Engineer: The target is a CdiI immunity protein domain-containing protein from Oxalobacteraceae, possibly just one domain of it. The site spans helices and loops, mixing acidic and aromatic side chains. The binder is an antibody Fv.

Target sequence: MNDLPEPIKSILRDYCHVEWFEINELADDVRSGNRKFDVVALKEQFESMISEENDITQLVNSLTFNEFVSMDEVRSWLREIYSVVFPK

Starting Fv: VH: QVQLEQSGAEVKKPGSSVKVSCKASGPHVSLYAISWVRQAPGQGLEWMGRIYLFTGTANYAQKFQGRVTFTADKSTATSYMELRSLKSEDTAVYYCARYGGIHSRTGKSVWGLGTTVTVSS VL: DIVMTQSPLSLPVIPGEPASISCRSSQSLYIEGRGTLLDWYLQKPGQSPQLLIYLVSNRSSGVPDRFSGSGSGTDFTLTISRVEAEDVGVYYCLQRFVPPGHTFGGGTKLEIK

The two are predicted to dock like this:
């Protein structure tokens, strides 16, 4: 996997970057309709990344400036974000 | 609301070390990066580096590389800054800070109140 | 390291008059897809720094509209259209690149004449 689809690529870069992490604002934007992205697509893309079998660790690191060392760490991180943004 | 609470003032002798804590409180703060910034009396702001609480990964300003260590306790969302081999020039207020996002809707930053470290004989 | 140069160092103003503070970086602060990573802070006497402007020109929440930022490339300006007594303090520009690491400008002390 050489690149991520939109909107999740931009969402990771702009809301989930170590220097400007704004996950509560993302959750508010998802809930409020004050948004410029496809929420259904975003949710599905998060789910797809969490179940991704290929190693996309370095792709995620490049977008977010994280230094994850494994897909297990990436998945754990994604699950925590997902639970904030898309609560039951 | 995110808040940053720092440990109290310290008085240290030259050659010793100091460890300042910064506890983040608020929703999902274990996902945050914390910067450490210092300010000597009458001087400007100086970035020391940052630590990402989720992984404990730190980046240091070149000036402090080898003399400062950041650590993190993810379960309490607390960062620690340890500065070793203290000199009188290290007398300063040490801040922890979390910088805001890049979206047009908001631009928030949160700073601790600062921890005064005095290094004197 | 990215060098940030502020001017003036001291800025005495008369209340109600405009004020302008300059910040220059040793290299472009633009990142494609993210914008220009230049922020402005105010540190009032005895307080922690507070964000005024992020990404060149966006006011932080609660910042009065008399504060505005402009600039591009390496040259940036903070403008206060009508200075008030509560605006006293030291103003800093900040670039947020990592690497090489964040750099503050040297500061501009705004004082009432």
């Amino acid at each position: 996997m050489n690149d991520l689809p939109e909107p999740i690529k931009s969402i990771l870069r702009d809301y989930c970057h170590v220097e400007w992490f704004e996950i509560n604002e993302l959750a508010d934007d998802v809930r409020s309709g004050n948004r410029k992205f496809d929420v259904v697509a975003l949710k599905e893309q998060f789910e797809s990344m969490i179940s991704e079998e290929n190693d996309i660790t370095q792709l995620v690191n490049s977008l977010t400036f994280n230094e994850f060392v494994s897909m297990d760490e990436v998945r754990s991180w994604l699950r925590e974000i997902y639970s904030v943004v898309f609560p039951k | 609301q995110v808040q940053l609470e720092q440990s109290g003032a310290e008085v240290k002798k030259p050659g010793s070390s100091v460890k300042v804590s910064c506890k983040a409180s608020g929703p999902h703060v274990s996902l945050y990066a914390i910067s450490w910034v210092r300010q000597a009396p009458g001087q400007g702001l100086e970035w020391m580096g940052r630590i990402y609480l989720f992984t404990g990964t730190a980046n240091y300003a070149q000036k402090f590389q080898g003399r400062v260590t950041f650590t993190a306790d993810k379960s309490t969302a607390t960062s620690y800054m340890e500065l070793r081999s203290l000199k009188s020039e290290d007398t300063a207020v040490y801040y922890c800070a979390r910088y805001g996002g890049i979206h047009s809707r908001t631009g928030k930053s949160v700073w601790g109140l600062g921890t005064t470290v005095t290094v004197s004989s | 390291d990215i060098v940030m140069t502020q001017s003036p160092l001291s800025l005495p103003v008369i209340p109600g008059e405009p004020a302008s503070i300059s910040c220059r970086s040793s290299q472009s602060l633009y990142i494609e897809g993210r914008g220009t990573l230049l922020d402005w802070y105010l540190q009032k006497p005895g307080q922690s720094p507070q964000l005024l402007i992020y990404l060149v020109s966006n006011r932080s929440s609660g910042v009065p509209d008399r504060f505005s930022g402009s600039g591009s490339g390496t040259d940036f300006t903070l403008t206060i259209s009508r200075v008030e007594a509560e605006d006293v303090g030291v103003y800093y520009c900040l670039q947020r690149f990592v690497p090489p690491g964040h750099t503050f400008g040297g500061g501009t002390k705004l004082e009432i004449k």

Analyst: Every structure and effect here is computed by a predictive model, not measured. H: and L: mark the binder's heavy and light chains, each numbered sequentially, and residues without a prefix are the target's.

Engineer: Tell me plainly whether H:H103R, in CDR-H3, helps or harms binding.

Analyst: It is predicted to help, and this design becomes the current lead. Histidine rests against D14 and Y15 and hydrogen-bonds to the D14 backbone. Arginine keeps that packing and trades the hydrogen bond for a salt bridge to D14, which probably accounts for the gain.

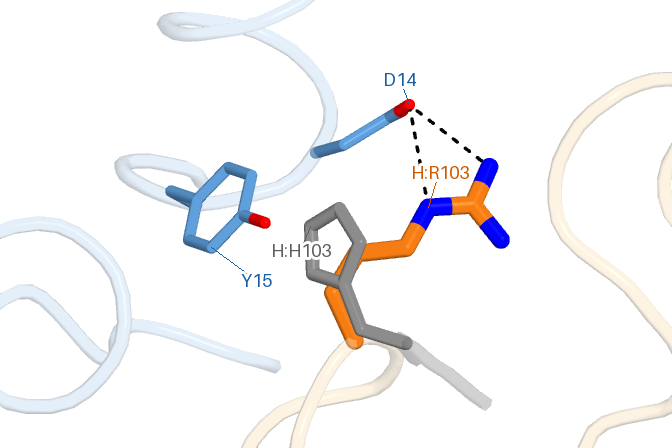
H:H103R beside D14 and Y15, with the old side chain gray, the new one orange and target residues blue. In every panel, a dashed line is a polar contact in that particular model; some don't hold up in repeat predictions, and the text doesn't count them.

Engineer: Is it true that H:A33Y, in CDR-H1, would leave binding unaffected?

Analyst: No, predicted binding drops. Alanine only grazes V18, while tyrosine packs against it and hydrogen-bonds to N66. However, H:R50 loses its packing with E19, and H:Y52 with V18, so the ring seems to make its contacts at its neighbors' expense.

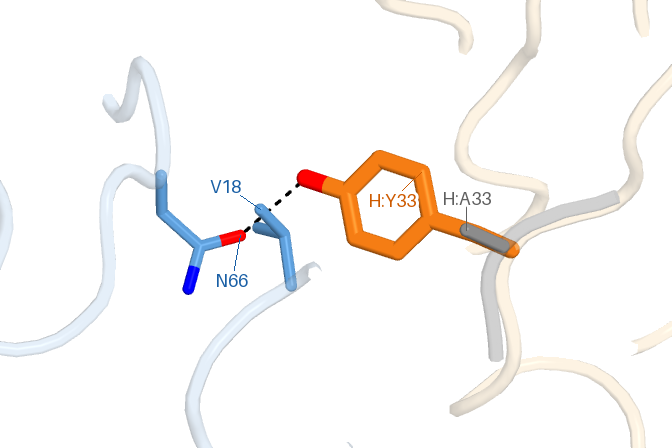
H:A33Y with target residues V18 and N66.

Engineer: With H:R103E, does the binder become less sticky?

Analyst: Yes, less sticky in the model. The D14 salt bridge and the packing against D14 and Y15 disappear, leaving glutamate just brushing E25. H:R98 also loses its bridge to E22. A negative charge is probably unwelcome on this acidic patch.

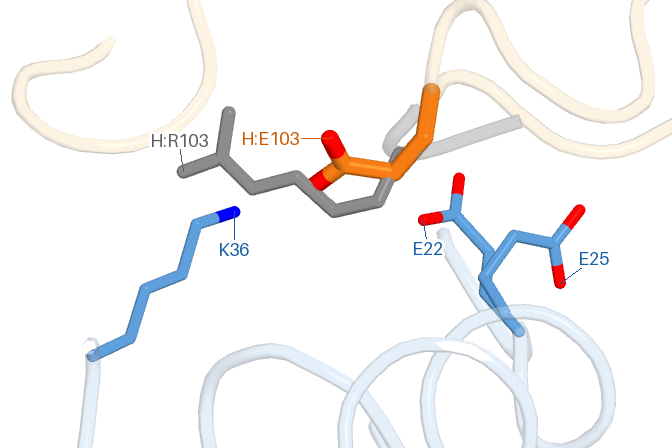
H:R103E near E22, E25 and K36, with the old binder laid onto the new pose.

Engineer: Does H:Y52N/L:H102N improve binding?

Analyst: Yes, by prediction, and both replacements join the current lead. In CDR-H2, tyrosine lies against V18 and N66 and hydrogen-bonds to W77, whereas the smaller asparagine hydrogen-bonds to N66. In CDR-L3, histidine's hydrogen bond to E19 fades to a marginal contact. These contacts don't explain the gain, and neither replacement can be credited alone.

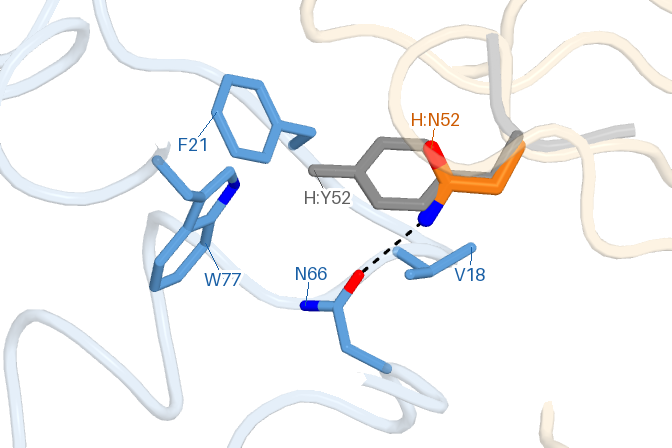
H:Y52N among V18, F21, N66 and W77.

Engineer: Say we engineer in H:R105Q/L:N102S. Gain, loss, or no real change?

Analyst: A large predicted loss. H:R105, in CDR-H3, forms salt bridges with E25 and D29, and L:N102 skims E19. Neither new residue holds a steady contact, and the pose shifts. Losing the charge pairing is a plausible cause, though the serine may contribute.

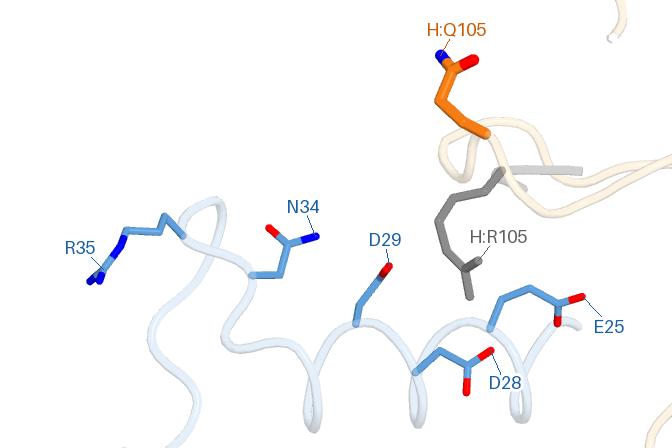
H:R105Q with E25, D28, D29, N34 and R35.

Engineer: Does L:N102W leave binding unchanged?

Analyst: No, computed binding falls sharply. Tryptophan packs against E19 and hydrogen-bonds to it, where asparagine hardly reaches. Yet H:F54 comes off F68, H:I102 comes off D14, and H:P27 loses its backbone hydrogen bond to N24. Fitting the bulky ring may disturb the wider interface.

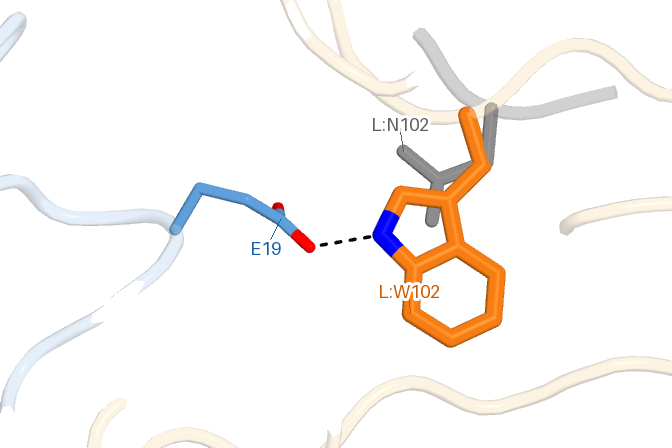
L:N102W beside target residue E19.

Engineer: Does H:I102F, in CDR-H3, help or harm?

Analyst: It harms predicted binding badly. Both side chains sit against D14 and W20, so the local contacts don't explain it. Further along the loop, H:R105 loses packing with E25 and H:T106 its hydrogen bond there, suggesting that the ring changes how the loop sits.

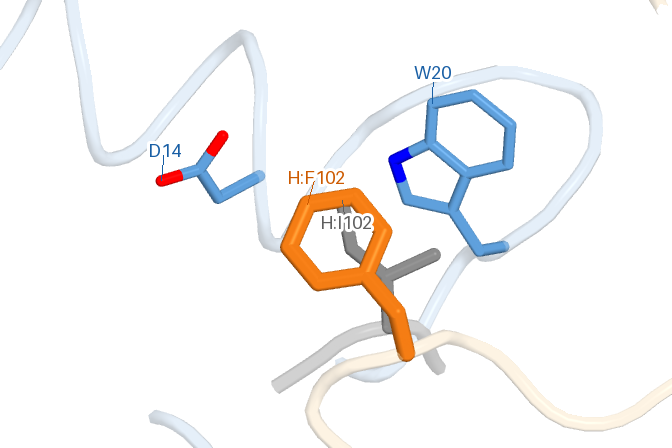
H:I102F next to D14 and W20.

Engineer: Would H:T55D/H:G101R leave binding unaffected?

Analyst: No, it is expected to drop steeply. In CDR-H2, threonine leans on F68, while aspartate finds no lasting partner. In CDR-H3, glycine lightly touches W20 and E22, while arginine packs against E22 and bridges to E25. Despite that bridge, H:R98 loses its hydrogen bond to the F21 backbone. Either replacement could be responsible.

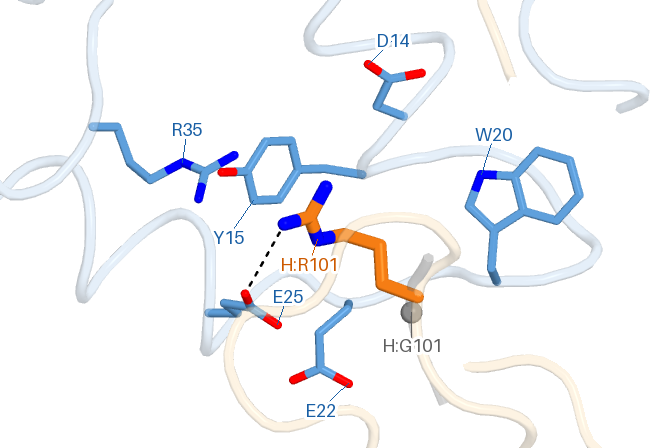
H:G101R among D14, Y15, W20, E22, E25 and R35.

Engineer: Is the H:A33S/H:R103G design less sticky toward the target?

Analyst: Yes, much less, the model predicts. Serine swaps alanine's packing against V18 for a hydrogen bond to its backbone. Glycine makes a backbone hydrogen bond to Y15 but gives up arginine's packing and D14 salt bridge, and H:R105 loses its bridge to E25. Weaker charge pairing is a reasonable suspect, although the replacements aren't separated.

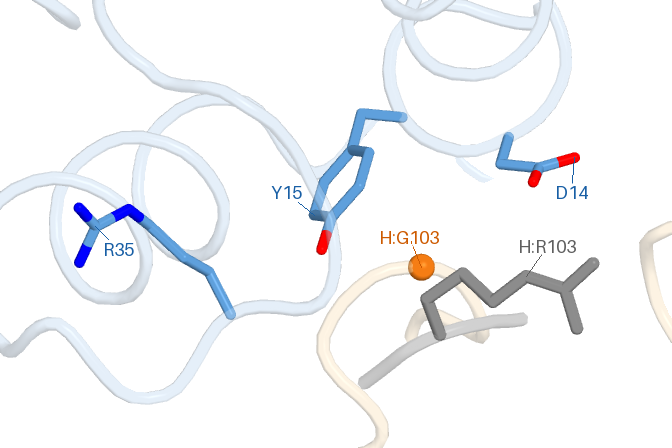
H:R103G with D14, Y15 and R35.

Engineer: Does H:T57R, in CDR-H2, improve binding?

Analyst: Yes, predicted binding improves, making this the current lead. Threonine simply rests on E67. Arginine hydrogen-bonds to the E67 backbone, lies along V69 and forms a salt bridge with E73. Its length probably brings another acidic residue within reach. Nearby, H:N52 gains contact with V18, H:F54 with S76 and H:N59 with E67.

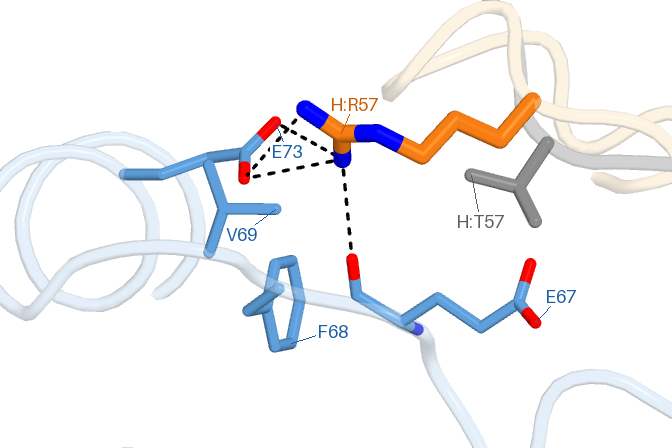
H:T57R alongside E67, F68, V69 and E73.

Engineer: Suppose we put H:L31G into CDR-H1. Gain, loss, or no real change?

Analyst: A heavy loss in the model. Leucine nestles against F21, E80 and I81, whereas glycine only skims F21 through N24. The pose shifts, with H:P27 leaving N24 and H:H28 leaving V84. Leucine appears to be a hydrophobic anchor for this loop.

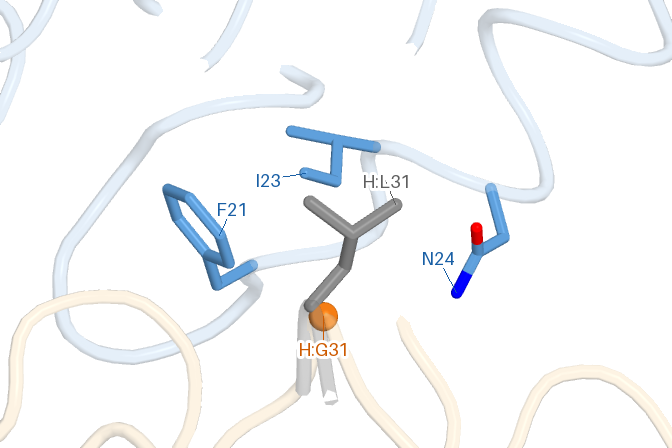
H:L31G near F21, I23 and N24, with the old binder laid onto the new pose.

Engineer: Does binding stay the same with H:G101Y?

Analyst: No, predicted binding goes far down. Tyrosine turns glycine's faint contacts into packing against W20 and a backbone hydrogen bond to E22, while L:N102 loses the hydrogen bond it makes to E19 in the current lead. That hardly explains so large a drop. The loop may need glycine's small size or backbone freedom.

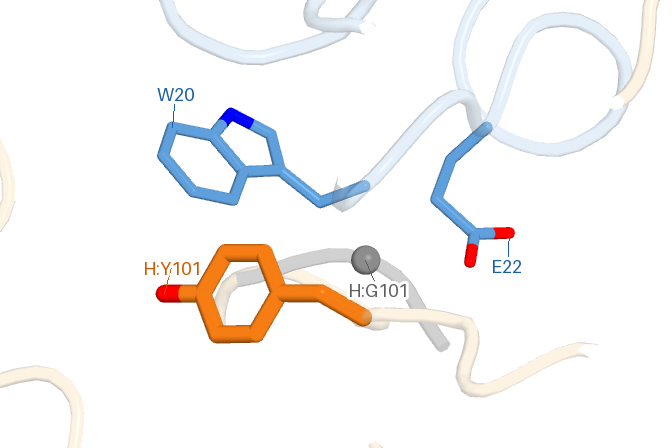
H:G101Y beside W20 and E22.

Engineer: Plainly, does H:I102P/L:G33V help or harm?

Analyst: It harms computed binding. Proline keeps isoleucine's contact with W20, and valine, in CDR-L1, packs against R13, which glycine scarcely meets. Hydrogen bonds are gained and lost elsewhere, and the framework residue H:K74 loses its salt bridge to E80. Both replacements restrict the backbone, which might matter, but their effects can't be separated.

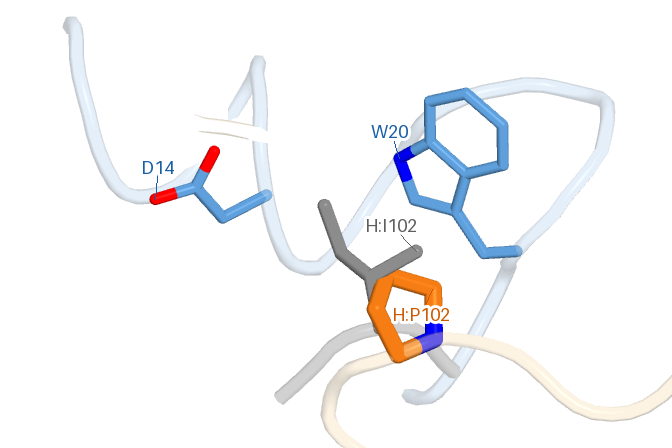
H:I102P with D14 and W20.

Engineer: Is it true that H:F54H, in CDR-H2, would make no difference?

Analyst: No, binding is predicted to weaken. Phenylalanine fits against F68, S76, W77 and E80, while histidine retains only W77 and E80. The smaller, more polar ring probably covers this partly aromatic surface less well.

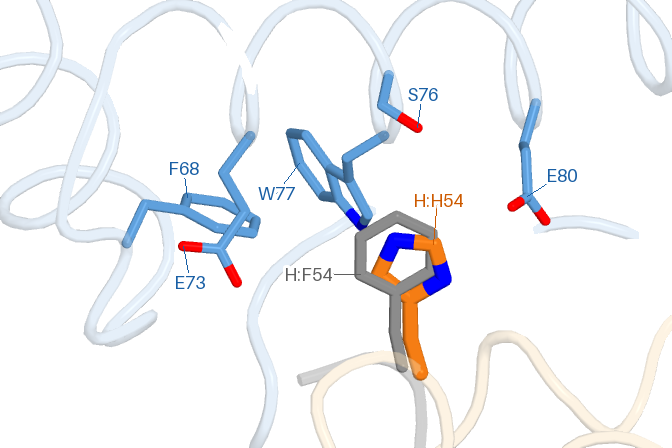
H:F54H among F68, E73, S76, W77 and E80.

Engineer: With H:R98S, in CDR-H3, does the binder become less sticky?

Analyst: No, it is predicted to be about equally sticky, and the current lead keeps arginine. Serine gives up both the E22 salt bridge and the hydrogen bond to the F21 backbone, with no steady contact in return. The contacts don't explain the tolerance, though a salt bridge can cost about as much in lost hydration as it earns.

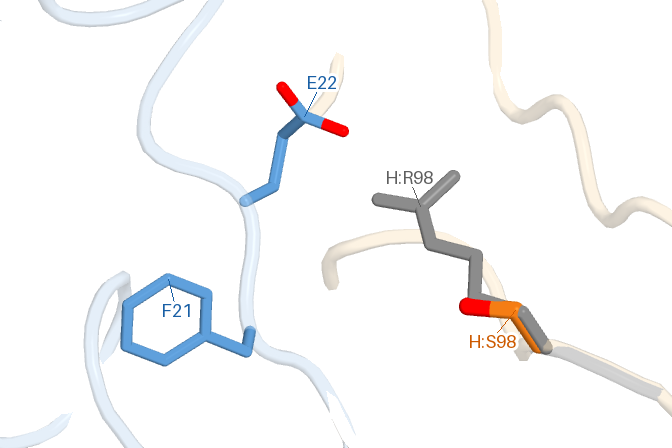
H:R98S next to F21 and E22.

Engineer: Does H:R57V/H:I102W improve binding?

Analyst: No, it makes modelled binding far worse. Valine rests on E67, without arginine's reach to V69 and E73. Tryptophan keeps the W20 contact and adds D14, but H:P27 comes away from N24. Both may hurt, given the separate results for H:T57R and H:I102F.

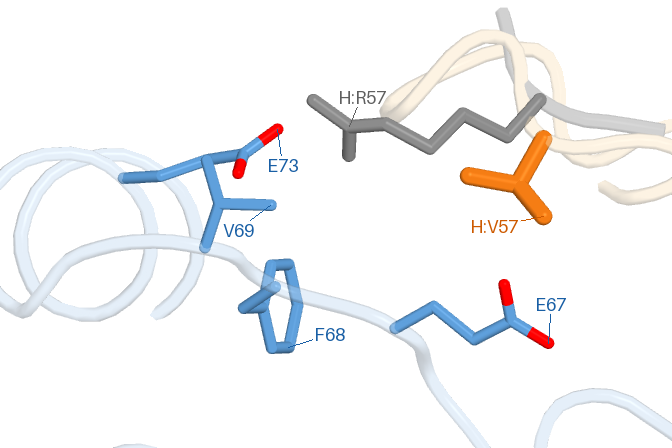
H:R57V with E67, F68, V69 and E73.

Engineer: Say we introduce H:R50V in CDR-H2. Gain, loss, or no real change?

Analyst: A predicted loss. Arginine packs against V18 and forms a salt bridge with E19, while valine only brushes E19. H:K74 also loses its bridge to E80. Valine presumably lacks both the length and the charge to engage this target loop.

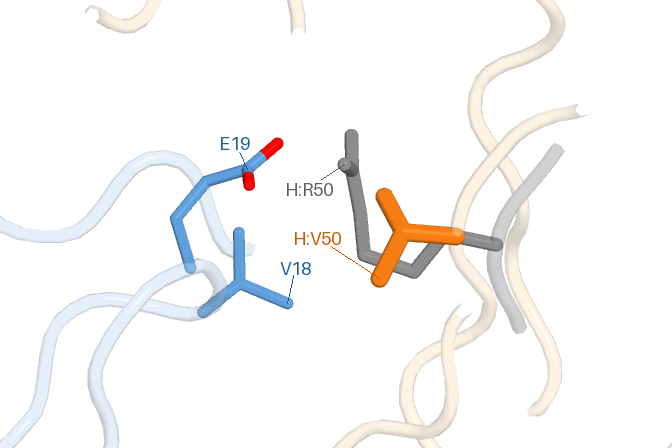
H:R50V beside V18 and E19.

Engineer: Does H:G101E leave binding unchanged?

Analyst: No, expected binding falls a long way. Glutamate presses against E22, which glycine hardly touches, while H:P27 loses N24 and H:F54 loses E80. Charge repulsion may contribute, but designs with tyrosine or arginine here also fare much worse, so the loss of glycine itself is the likelier common cause.

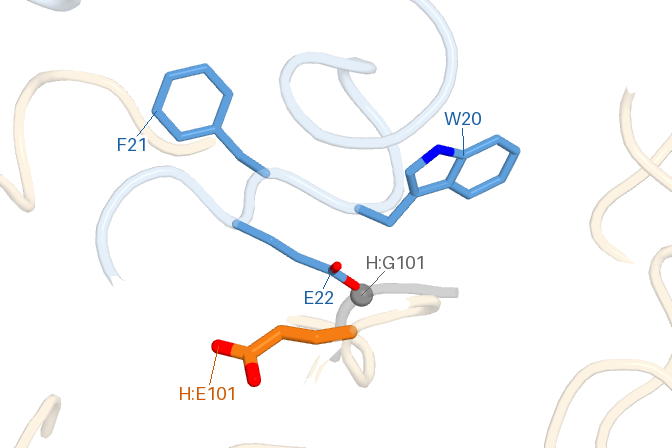
H:G101E near W20, F21 and E22.

Engineer: Which design comes out best overall?

Analyst: The one carrying H:Y52N/H:T57R/H:H103R/L:H102N. It is predicted to bind far better than the starting Fv, and its interface is modelled with confidence.

Final Fv: VH: QVQLEQSGAEVKKPGSSVKVSCKASGPHVSLYAISWVRQAPGQGLEWMGRINLFTGRANYAQKFQGRVTFTADKSTATSYMELRSLKSEDTAVYYCARYGGIRSRTGKSVWGLGTTVTVSS VL: DIVMTQSPLSLPVIPGEPASISCRSSQSLYIEGRGTLLDWYLQKPGQSPQLLIYLVSNRSSGVPDRFSGSGSGTDFTLTISRVEAEDVGVYYCLQRFVPPGNTFGGGTKLEIK

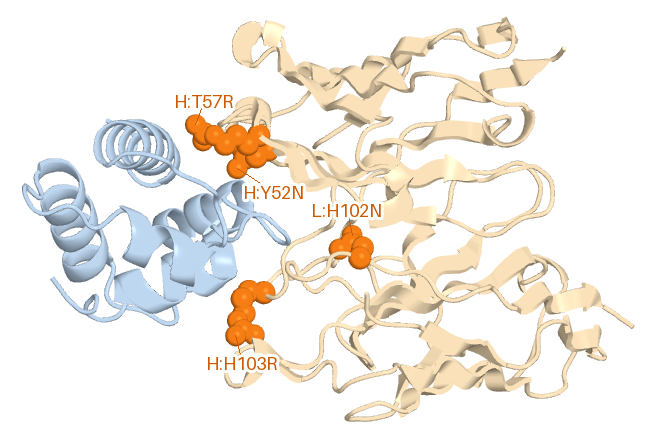
The whole final complex, with the target pale blue, the binder pale orange and side chains that differ from the start as orange spheres.

Engineer: So what does this target want from a binder?

Analyst: The predictions favor long, positive side chains facing its acidic residues: H:R103 at D14, H:R57 at E73 and H:R50 at E19. H:R105 at E25 and D29 probably belongs with them, though its evidence comes from a paired replacement. Not every salt bridge matters equally, since H:R98 can become serine with little predicted effect.

They also favor well-fitted hydrophobic side chains on the aromatic patches: H:L31 against F21 and I81, H:F54 against F68 and W77, and H:I102 against W20. The compact, polar H:N52 and L:N102 are favored as a pair, and in the final design they hydrogen-bond to N66 and E19 respectively.

The predictions argue against replacing H:G101, putting an acid at H:103, stripping the side chain from H:L31, or placing large aromatic rings at H:33, H:102 or L:102. Such rings can keep or add local contacts while costing others, so judge each replacement by the whole interface.